# Designing a minibinder for a MaoC family dehydratase

The target is a MaoC family dehydratase from Alphaproteobacteria.

Target sequence: MLVDQPAIDAYARITGDFNPIHLDPVFAATTPMHGIIAHGTMSLGLIWQMIARNLGTPAAAARMTVRFVSPVRPGDRIVAGGAEACDGRHSIWVKNQKDEFVIHGHLEVGGQAERRKAAT

Starting binder sequence: NDDDDDDVYAVEVTIEWNGRRGIVRLEVVLYYFSGRTVSLEKFYRVRRLEDAPLKIYRAIERFARENGLDGDFSDMFEAVRRRARRR

Computed backbone of the complex, before any changes:
Amino acid sequence: MLVDQPAIDAYARITGDFNPIHLDPVFAATTPMHGIIAHGTMSLGLIWQMIARNLGTPAAAARMTVRFVSPVRPGDRIVAGGAEACDGRHSIWVKNQKDEFVIHGHLEVGGQAERRKAAT
Amino acid sequence: NDDDDDDVYAVEVTIEWNGRRGIVRLEVVLYYFSGRTVSLEKFYRVRRLEDAPLKIYRAIERFARENGLDGDFSDMFEAVRRRARRR
Repeated sequence: MLVDQPAIDAYARITGDFNPIHLDPVFAATTPMHGIIAHGTMSLGLIWQMIARNLGTPAAAARMTVRFVSPVRPGDRIVAGGAEACDGRHSIWVKNQKDEFVIHGHLEVGGQAERRKAAT
Repeated sequence: NDDDDDDVYAVEVTIEWNGRRGIVRLEVVLYYFSGRTVSLEKFYRVRRLEDAPLKIYRAIERFARENGLDGDFSDMFEAVRRRARRR
């Protein structure tokens, strides 16, 4: 997905989050980010879409746990991904065009989530 | 130093879906360098996982703002970067 300023502006209207760090390049330049950044939850929406496409109707029980790793800026291209980890969980992420993590975490589906609860 | 110890170094989101019940549990945890945590827990009724309600995204952003993050986690990214440079 290309994250351009029109996409960020549309997301602001949808969420009602008009923080000038997303919308005003003059203000954003004065922040520690030194420029506009996208809303962090935009990237979370890509993970939802990936899970929905790959699972169809979600399993009876699923648990995802993710951390926000780095900001997204206008002009970035982001993509959701996932892979089975060696411990039986799925690794899930959003990465930018430089293959850097924006979001990183894990997804446990069905019996995996129940078994992990028992194992702890 | 006191400000650094009270900075957030991680924002962790857990979303737990139970398709049999149609309930989504949202948990957001703020991890501070001091070892302190602050968390939010909410439950939502949804029909499908891909229909994740706009309320979930708004709740994450509002909770972050209420705790001194700008809803975009910029303060956390900067705090983590500052501490990495000191090493």

None of these binders has been made or assayed, and all structures and binding outcomes are computed predictions.

## The binder's first strand and its helices

In the binder, E12 lies against target T65 and forms a salt bridge with target R67, while F77 covers target M33 and F68 through P71. Would E12D+F77Y hurt the binder's grip?

Result: No, predicted binding holds about steady, and the starting sequence remains the working design. Binder D12 gives up T65 but keeps the salt bridge, and Y77 loses only F68. Preserving the charge and the aromatic ring probably makes these replacements tolerable.

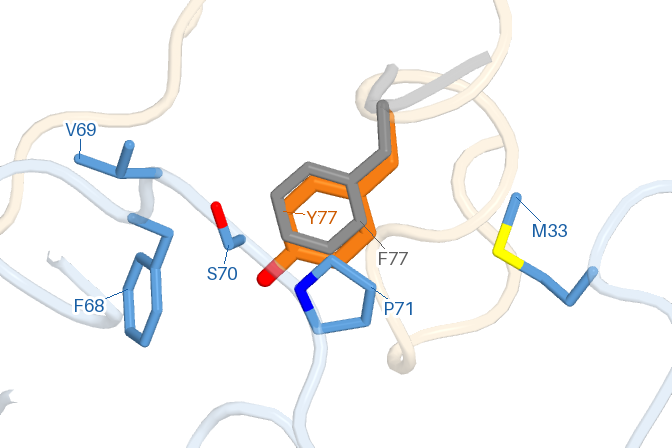
F77Y, with the old side chain in gray, the new one in orange, and target M33 and F68 through P71 in blue. Dashes in these pictures mark polar contacts in a single prediction; a bond that most other predictions lack is treated as absent in the text.

Binder V13 pairs its backbone with target V66 and rests on target F68, and binder E78 touches target P32. Does V13Q+E78K leave the target bound more firmly?

Result: No, less firmly in the prediction. Both positions keep their contacts, and K78 adds target M33, but the losses nearby include binder V11's backbone hydrogen bond with target F68. A polar glutamine may unsettle the strand here, though K78 could also contribute.

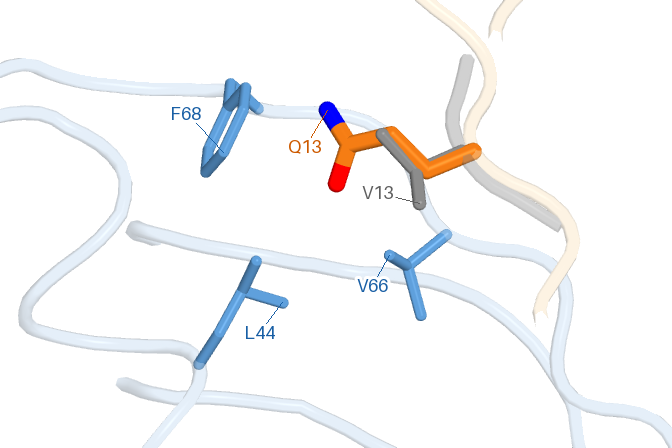
V13Q beside target L44, V66 and F68.

In the binder's first helix, Y57 leans on target T41 and L44; in its second, E78 meets target P32. How does Y57I+E78M fare against the working design?

Result: It is predicted to fare about equally, and is set aside. Binder I57 keeps T41 but not L44, and M78 shifts to target M33. The tyrosine ring appears dispensable in this combination.

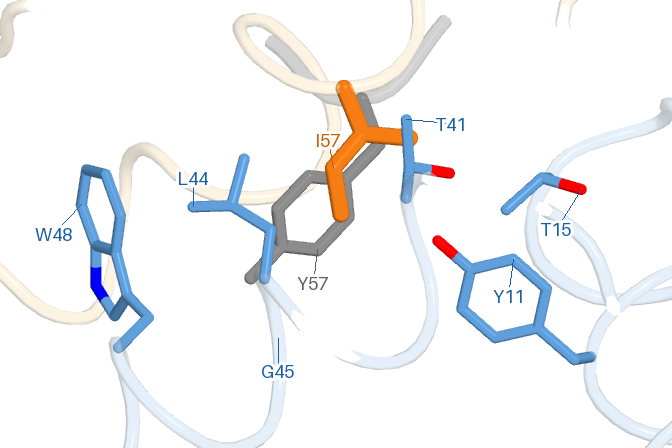
Y57I among target Y11, T15, T41, L44 and W48.

## The first helix and the surface around target D17 and W48

Binder E61 hydrogen-bonds to target T41 and sits near target D17, another negative charge. Is E61R expected to increase affinity?

Result: Yes, an increase is expected, and this becomes the working design. Binder R61 forms a salt bridge with target D17 and a hydrogen bond to the backbone of target G16. Turning repulsion into attraction likely outweighs the packing lost at target I14, T41 and P58.

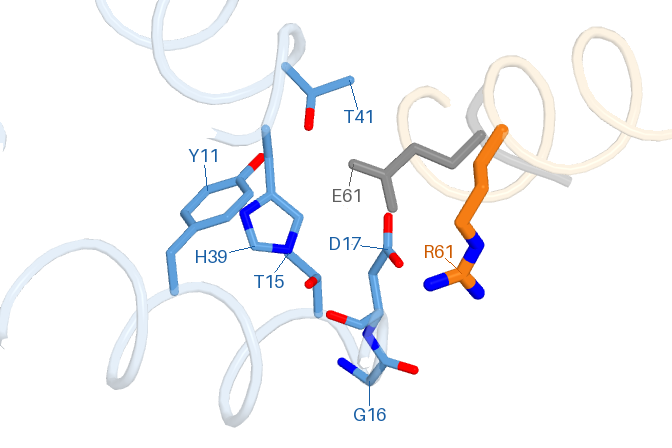
E61R with target G16, D17 and T41.

Binder I15 nestles against target W48 and M64, pairing with the latter's backbone, whereas binder R25 has no lasting target contact. Suppose someone swaps in I15Q+R25S: is that an upgrade for binding?

Result: No, a predicted downgrade. Binder Q15 keeps those contacts and even hydrogen-bonds to W48, and S25 stays unengaged, but binder M76 leaves target F68. The likelier cause is Q15, since a hydrogen bond may not repay burying an amide among hydrophobic side chains.

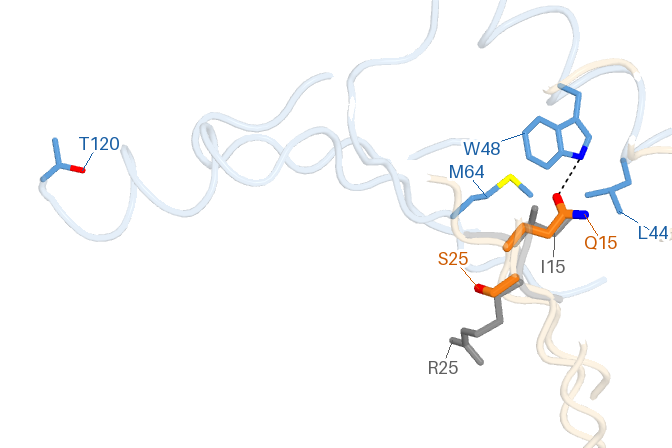
I15Q+R25S, shown with target L44, W48 and M64.

Binder P53 also rests on target W48, while binder D75 only grazes target P32. Would P53N+D75S weaken the binder's hold?

Result: No, modelled binding stays about level, and the working design is unchanged. Binder N53 stays against W48 and adds a hydrogen bond, while S75 finds no regular partner. Binder D72 loses its hydrogen bond to target G40, so gains and losses may cancel.

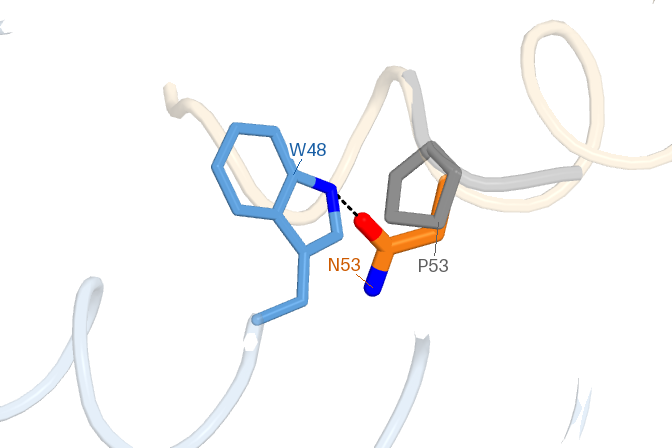
P53N next to target W48.

## The strand pairing and the flanking loops

Binder V11 meets target F68 through both packing and backbone hydrogen bonding. Does V11W hold the target more firmly than the working design does?

Result: No, it is predicted to hold less firmly. Binder W11 merely brushes target V66 through F68, and the backbone bond disappears. Binder M76 also loses target F68, and binder D72 its bond to target G40. Tryptophan is probably too bulky to let the strands close up.

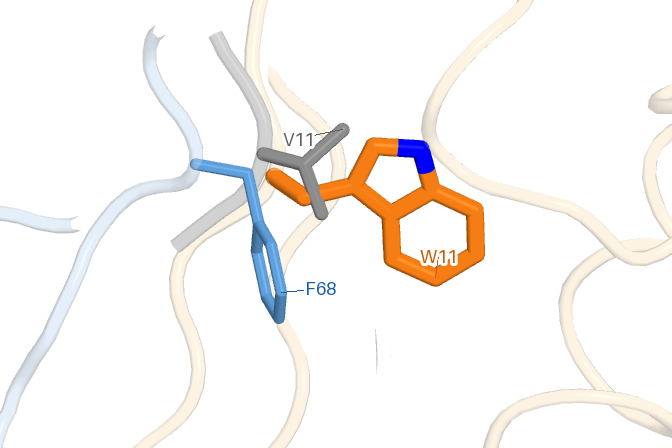
V11W beside target F68.

Binder E12 has its salt bridge with target R67, binder E16 lies along target R63, and binder R20 skims target A59. How does E12M+E16N+R20L compare with the working design?

Result: It fares worse in the prediction. Binder N16 keeps R63 and L20 settles onto A59, but M12 touches R67 without a salt bridge, and binder A10 loses that arginine. The missing charge pair is a plausible cause, although no replacement is tested alone.

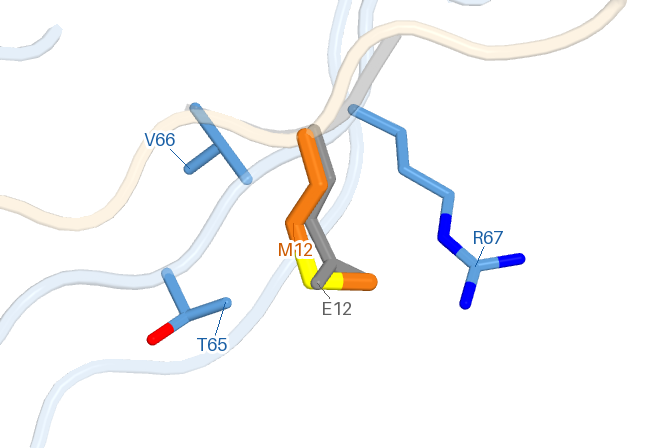
E12M opposite target T65, V66 and R67.

Binder A52 is just within reach of target W48. Binder D72, in a loop, touches target H22 and H39 and hydrogen-bonds to the backbone of target G40. Is A52R+D72E expected to raise affinity?

Result: No, little change is expected, and neither replacement is kept. Binder R52 makes no stable contact. Binder E72 preserves the aspartate's interactions while approaching the like charge of target D17, so this site seems to accept either acid.

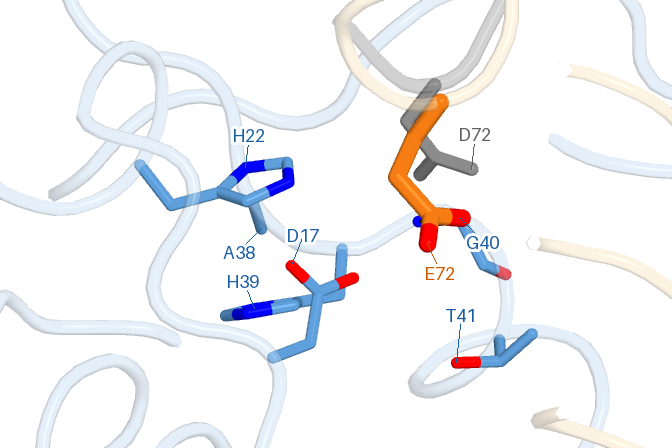
D72E among target D17, H22, H39 and G40.

Y31, on the binder's second strand, makes only glancing contact with target R67. Suppose Y31R goes in: is that an upgrade?

Result: No, the prediction is more of a wash, and the tyrosine stays. Binder R31 brings positive charge near R67, while binder W17 gains packing on target I51 and A62, and binder G19 bonds to the backbone of target A60. The repulsion may be mild, or offset by those gains.

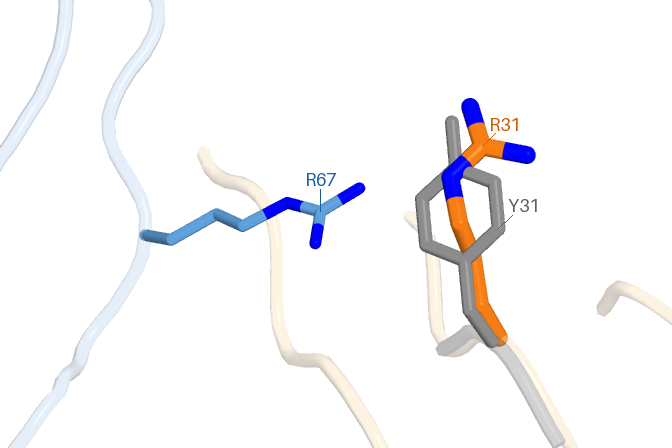
Y31R near target R67.

Binder E12 and R61 form salt bridges with target R67 and D17, respectively. Would E12S+R61Y hurt the binder's grip?

Result: Yes, it weakens predicted binding. Binder S12 hardly reaches the target's strand, and Y61 rests on D17 with neither the salt bridge nor the hydrogen bond to target G16. Losing complementary charges probably explains the decline, though each position's share is unknown.

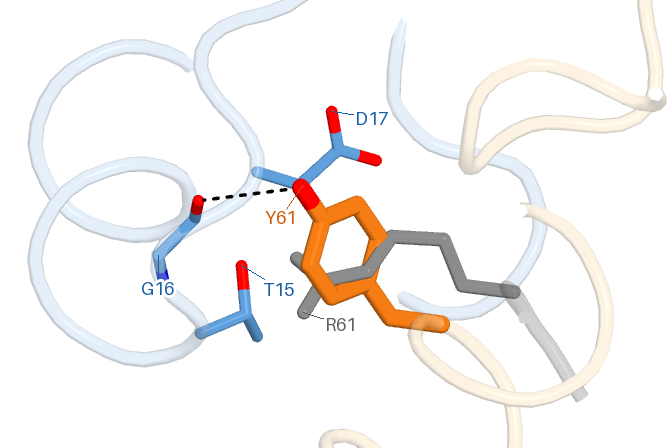
R61Y with target T15, G16 and D17.

Binder G19, in the loop after the first strand, lightly touches target P58, A59 and A60. Does G19L leave the target more firmly bound?

Result: No, about as firmly in the model, so the glycine remains. Binder L19 lies against A60 and bonds to its backbone, and binder W17 gains target I51 and A62. The contacts do not explain why these additions bring no benefit.

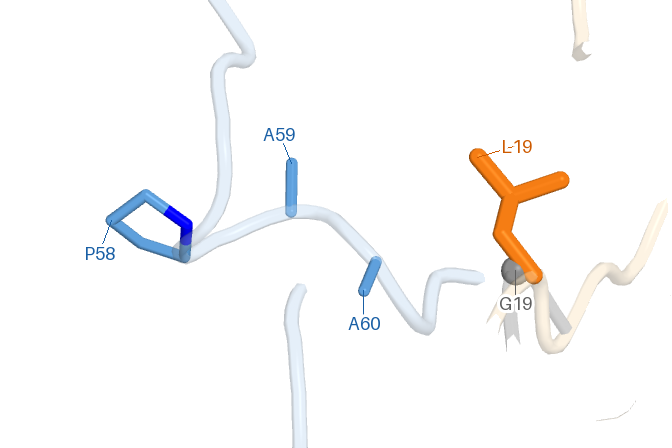
G19L alongside target P58, A59 and A60.

## Target F68 and the loop between the binder's helices

Binder V13 and F73 both press against the ring of target F68. How does V13G+F73V fare compared with the working design?

Result: It is predicted to fare far worse. Binder V73 still reaches F68, but G13 retains only its backbone bond to target V66, and binder V11 loses both its packing and its hydrogen bond with F68. Smaller residues probably hollow out this hydrophobic cluster, and glycine may also loosen the strand.

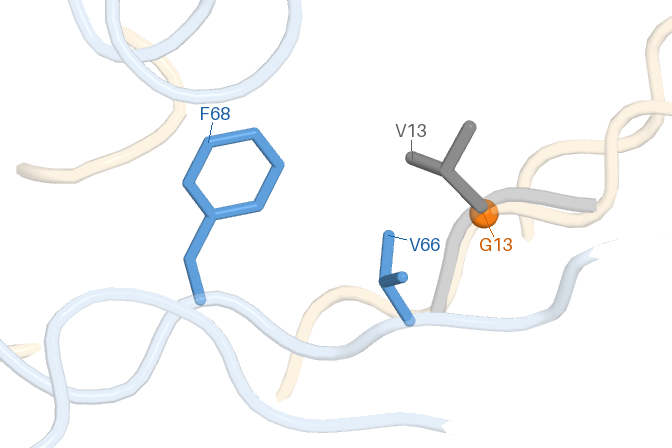
V13G facing target V66 and F68.

Binder D70 has no consistent partner, and binder G71 only brushes target N19, I21 and I37. Is D70E+G71L expected to increase affinity?

Result: Yes, a gain is expected, and both replacements join E61R in the working design. Binder E70 makes a backbone hydrogen bond with target N19, L71 reaches target F27 and T31, and binder F73 gains target G40. Anchoring a loosely engaged loop likely helps, though the credit cannot be divided.

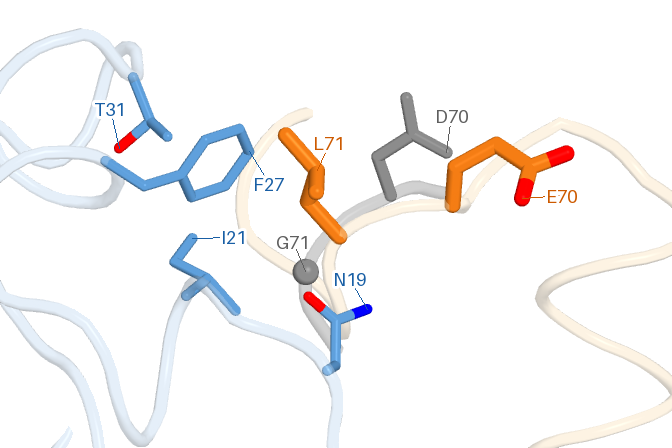
D70E+G71L with target N19, I21, F27 and T31.

Binder F73 now touches target G40 as well as F68, which binder V13 also contacts. Suppose the design takes V13I+F73D: is that an upgrade?

Result: No, a large predicted downgrade. Binder I13 keeps the valine's contacts, but D73 disengages. Binder V11 and E70 lose their backbone bonds to the target, and binder L71 loses target F27. A charge in place of a hydrophobic ring is the likelier culprit, although isoleucine's extra bulk may matter too.

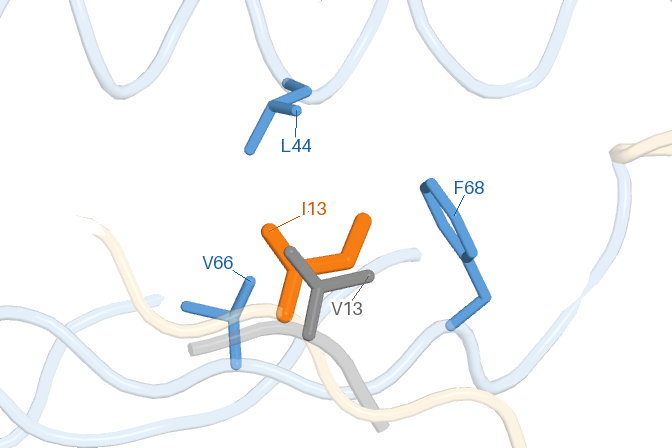
V13I near target L44, V66 and F68.

## The helical face along target T15, T41 and W48

Binder L49 rests on target W48, and binder M76 on target F68. Binder Y57 contacts target Y11, T41 and L44 and hydrogen-bonds to the backbone of target G45. Would L49F+Y57T+M76R loosen the binder's grip?

Result: Yes, computed binding weakens. Binder F49 spreads over target W48, I51, A52 and L55, and T57 touches target T15 and T41. However, binder R76 and V11 no longer pack against F68, and binder S74 and F77 lose target M33. Those losses may outweigh the gains around F49.

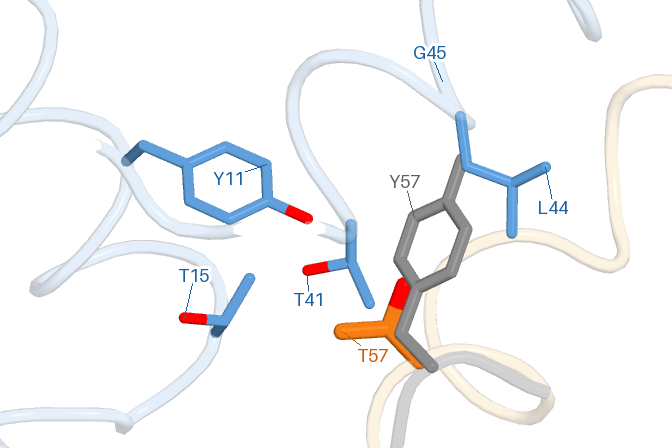
Y57T among target Y11, T15, T41, L44 and G45.

Binder P53 touches target W48, binder Y57 sits among target Y11, T41, L44 and G45, and binder L71 meets target F27 and T31. Does P53K+Y57V+L71N leave the target bound more firmly?

Result: Yes, more firmly in the prediction, and it becomes the working design. Binder K53 keeps W48, V57 fits against target T15 and T41, and N71 hydrogen-bonds to target N19 while touching target I21. Binder E16 also gains a salt bridge with target R63. The new polar contacts may help, but no replacement's effect is isolated.

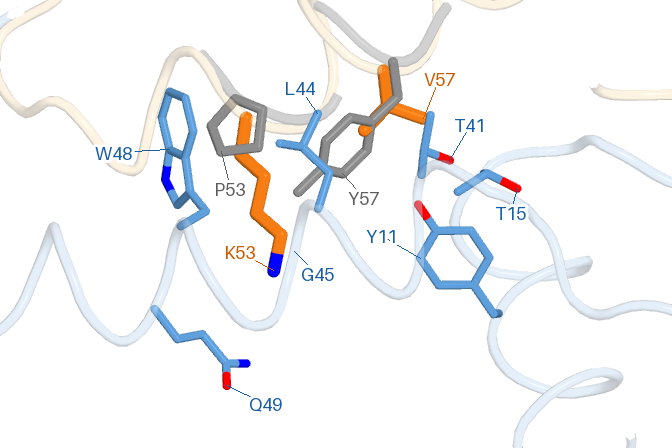
P53K+Y57V with target T15, T41, L44 and W48.

## The whole interface

The best design carries P53K+Y57V+E61R+D70E+G71N relative to the starting binder, and is predicted to bind far better.

Final binder sequence: NDDDDDDVYAVEVTIEWNGRRGIVRLEVVLYYFSGRTVSLEKFYRVRRLEDAKLKIVRAIRRFARENGLENDFSDMFEAVRRRARRR

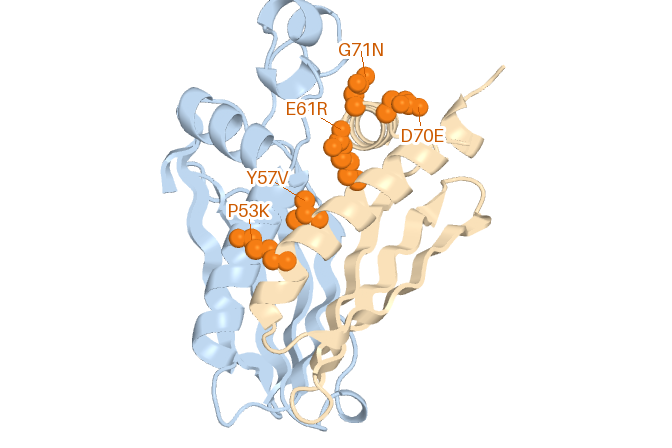
The final complex, with the target in pale blue, the binder in pale orange, and side chains that differ from the start as orange spheres.

The predictions favor a binder strand that pairs its backbone with target A62, M64, V66 and F68, carrying compact hydrophobic residues at binder positions 11, 13 and 15. Binder F73, M76 and an aromatic residue at 77 complete the packing around target F68 and M33.

They also favor complementary charges: an acid at binder position 12 facing target R67, and arginine at binder position 61 facing target D17, the only gain traced to a single replacement. The best design has binder E70 and N71 hydrogen-bonding to target N19, with K53 against target W48 and V57 against target T15 and T41, though these are supported only in combination. Either acid serves at binder position 72.

The predictions argue against tryptophan at binder position 11. With less certainty, because the replacements come in groups, they also disfavor glutamine at 13 or 15, glycine at 13, a small or charged residue at 73, arginine at 76, and removing the charges at 12 and 61. Added contacts elsewhere do not rescue predicted binding in the designs that lose binder V11's or M76's hold on target F68.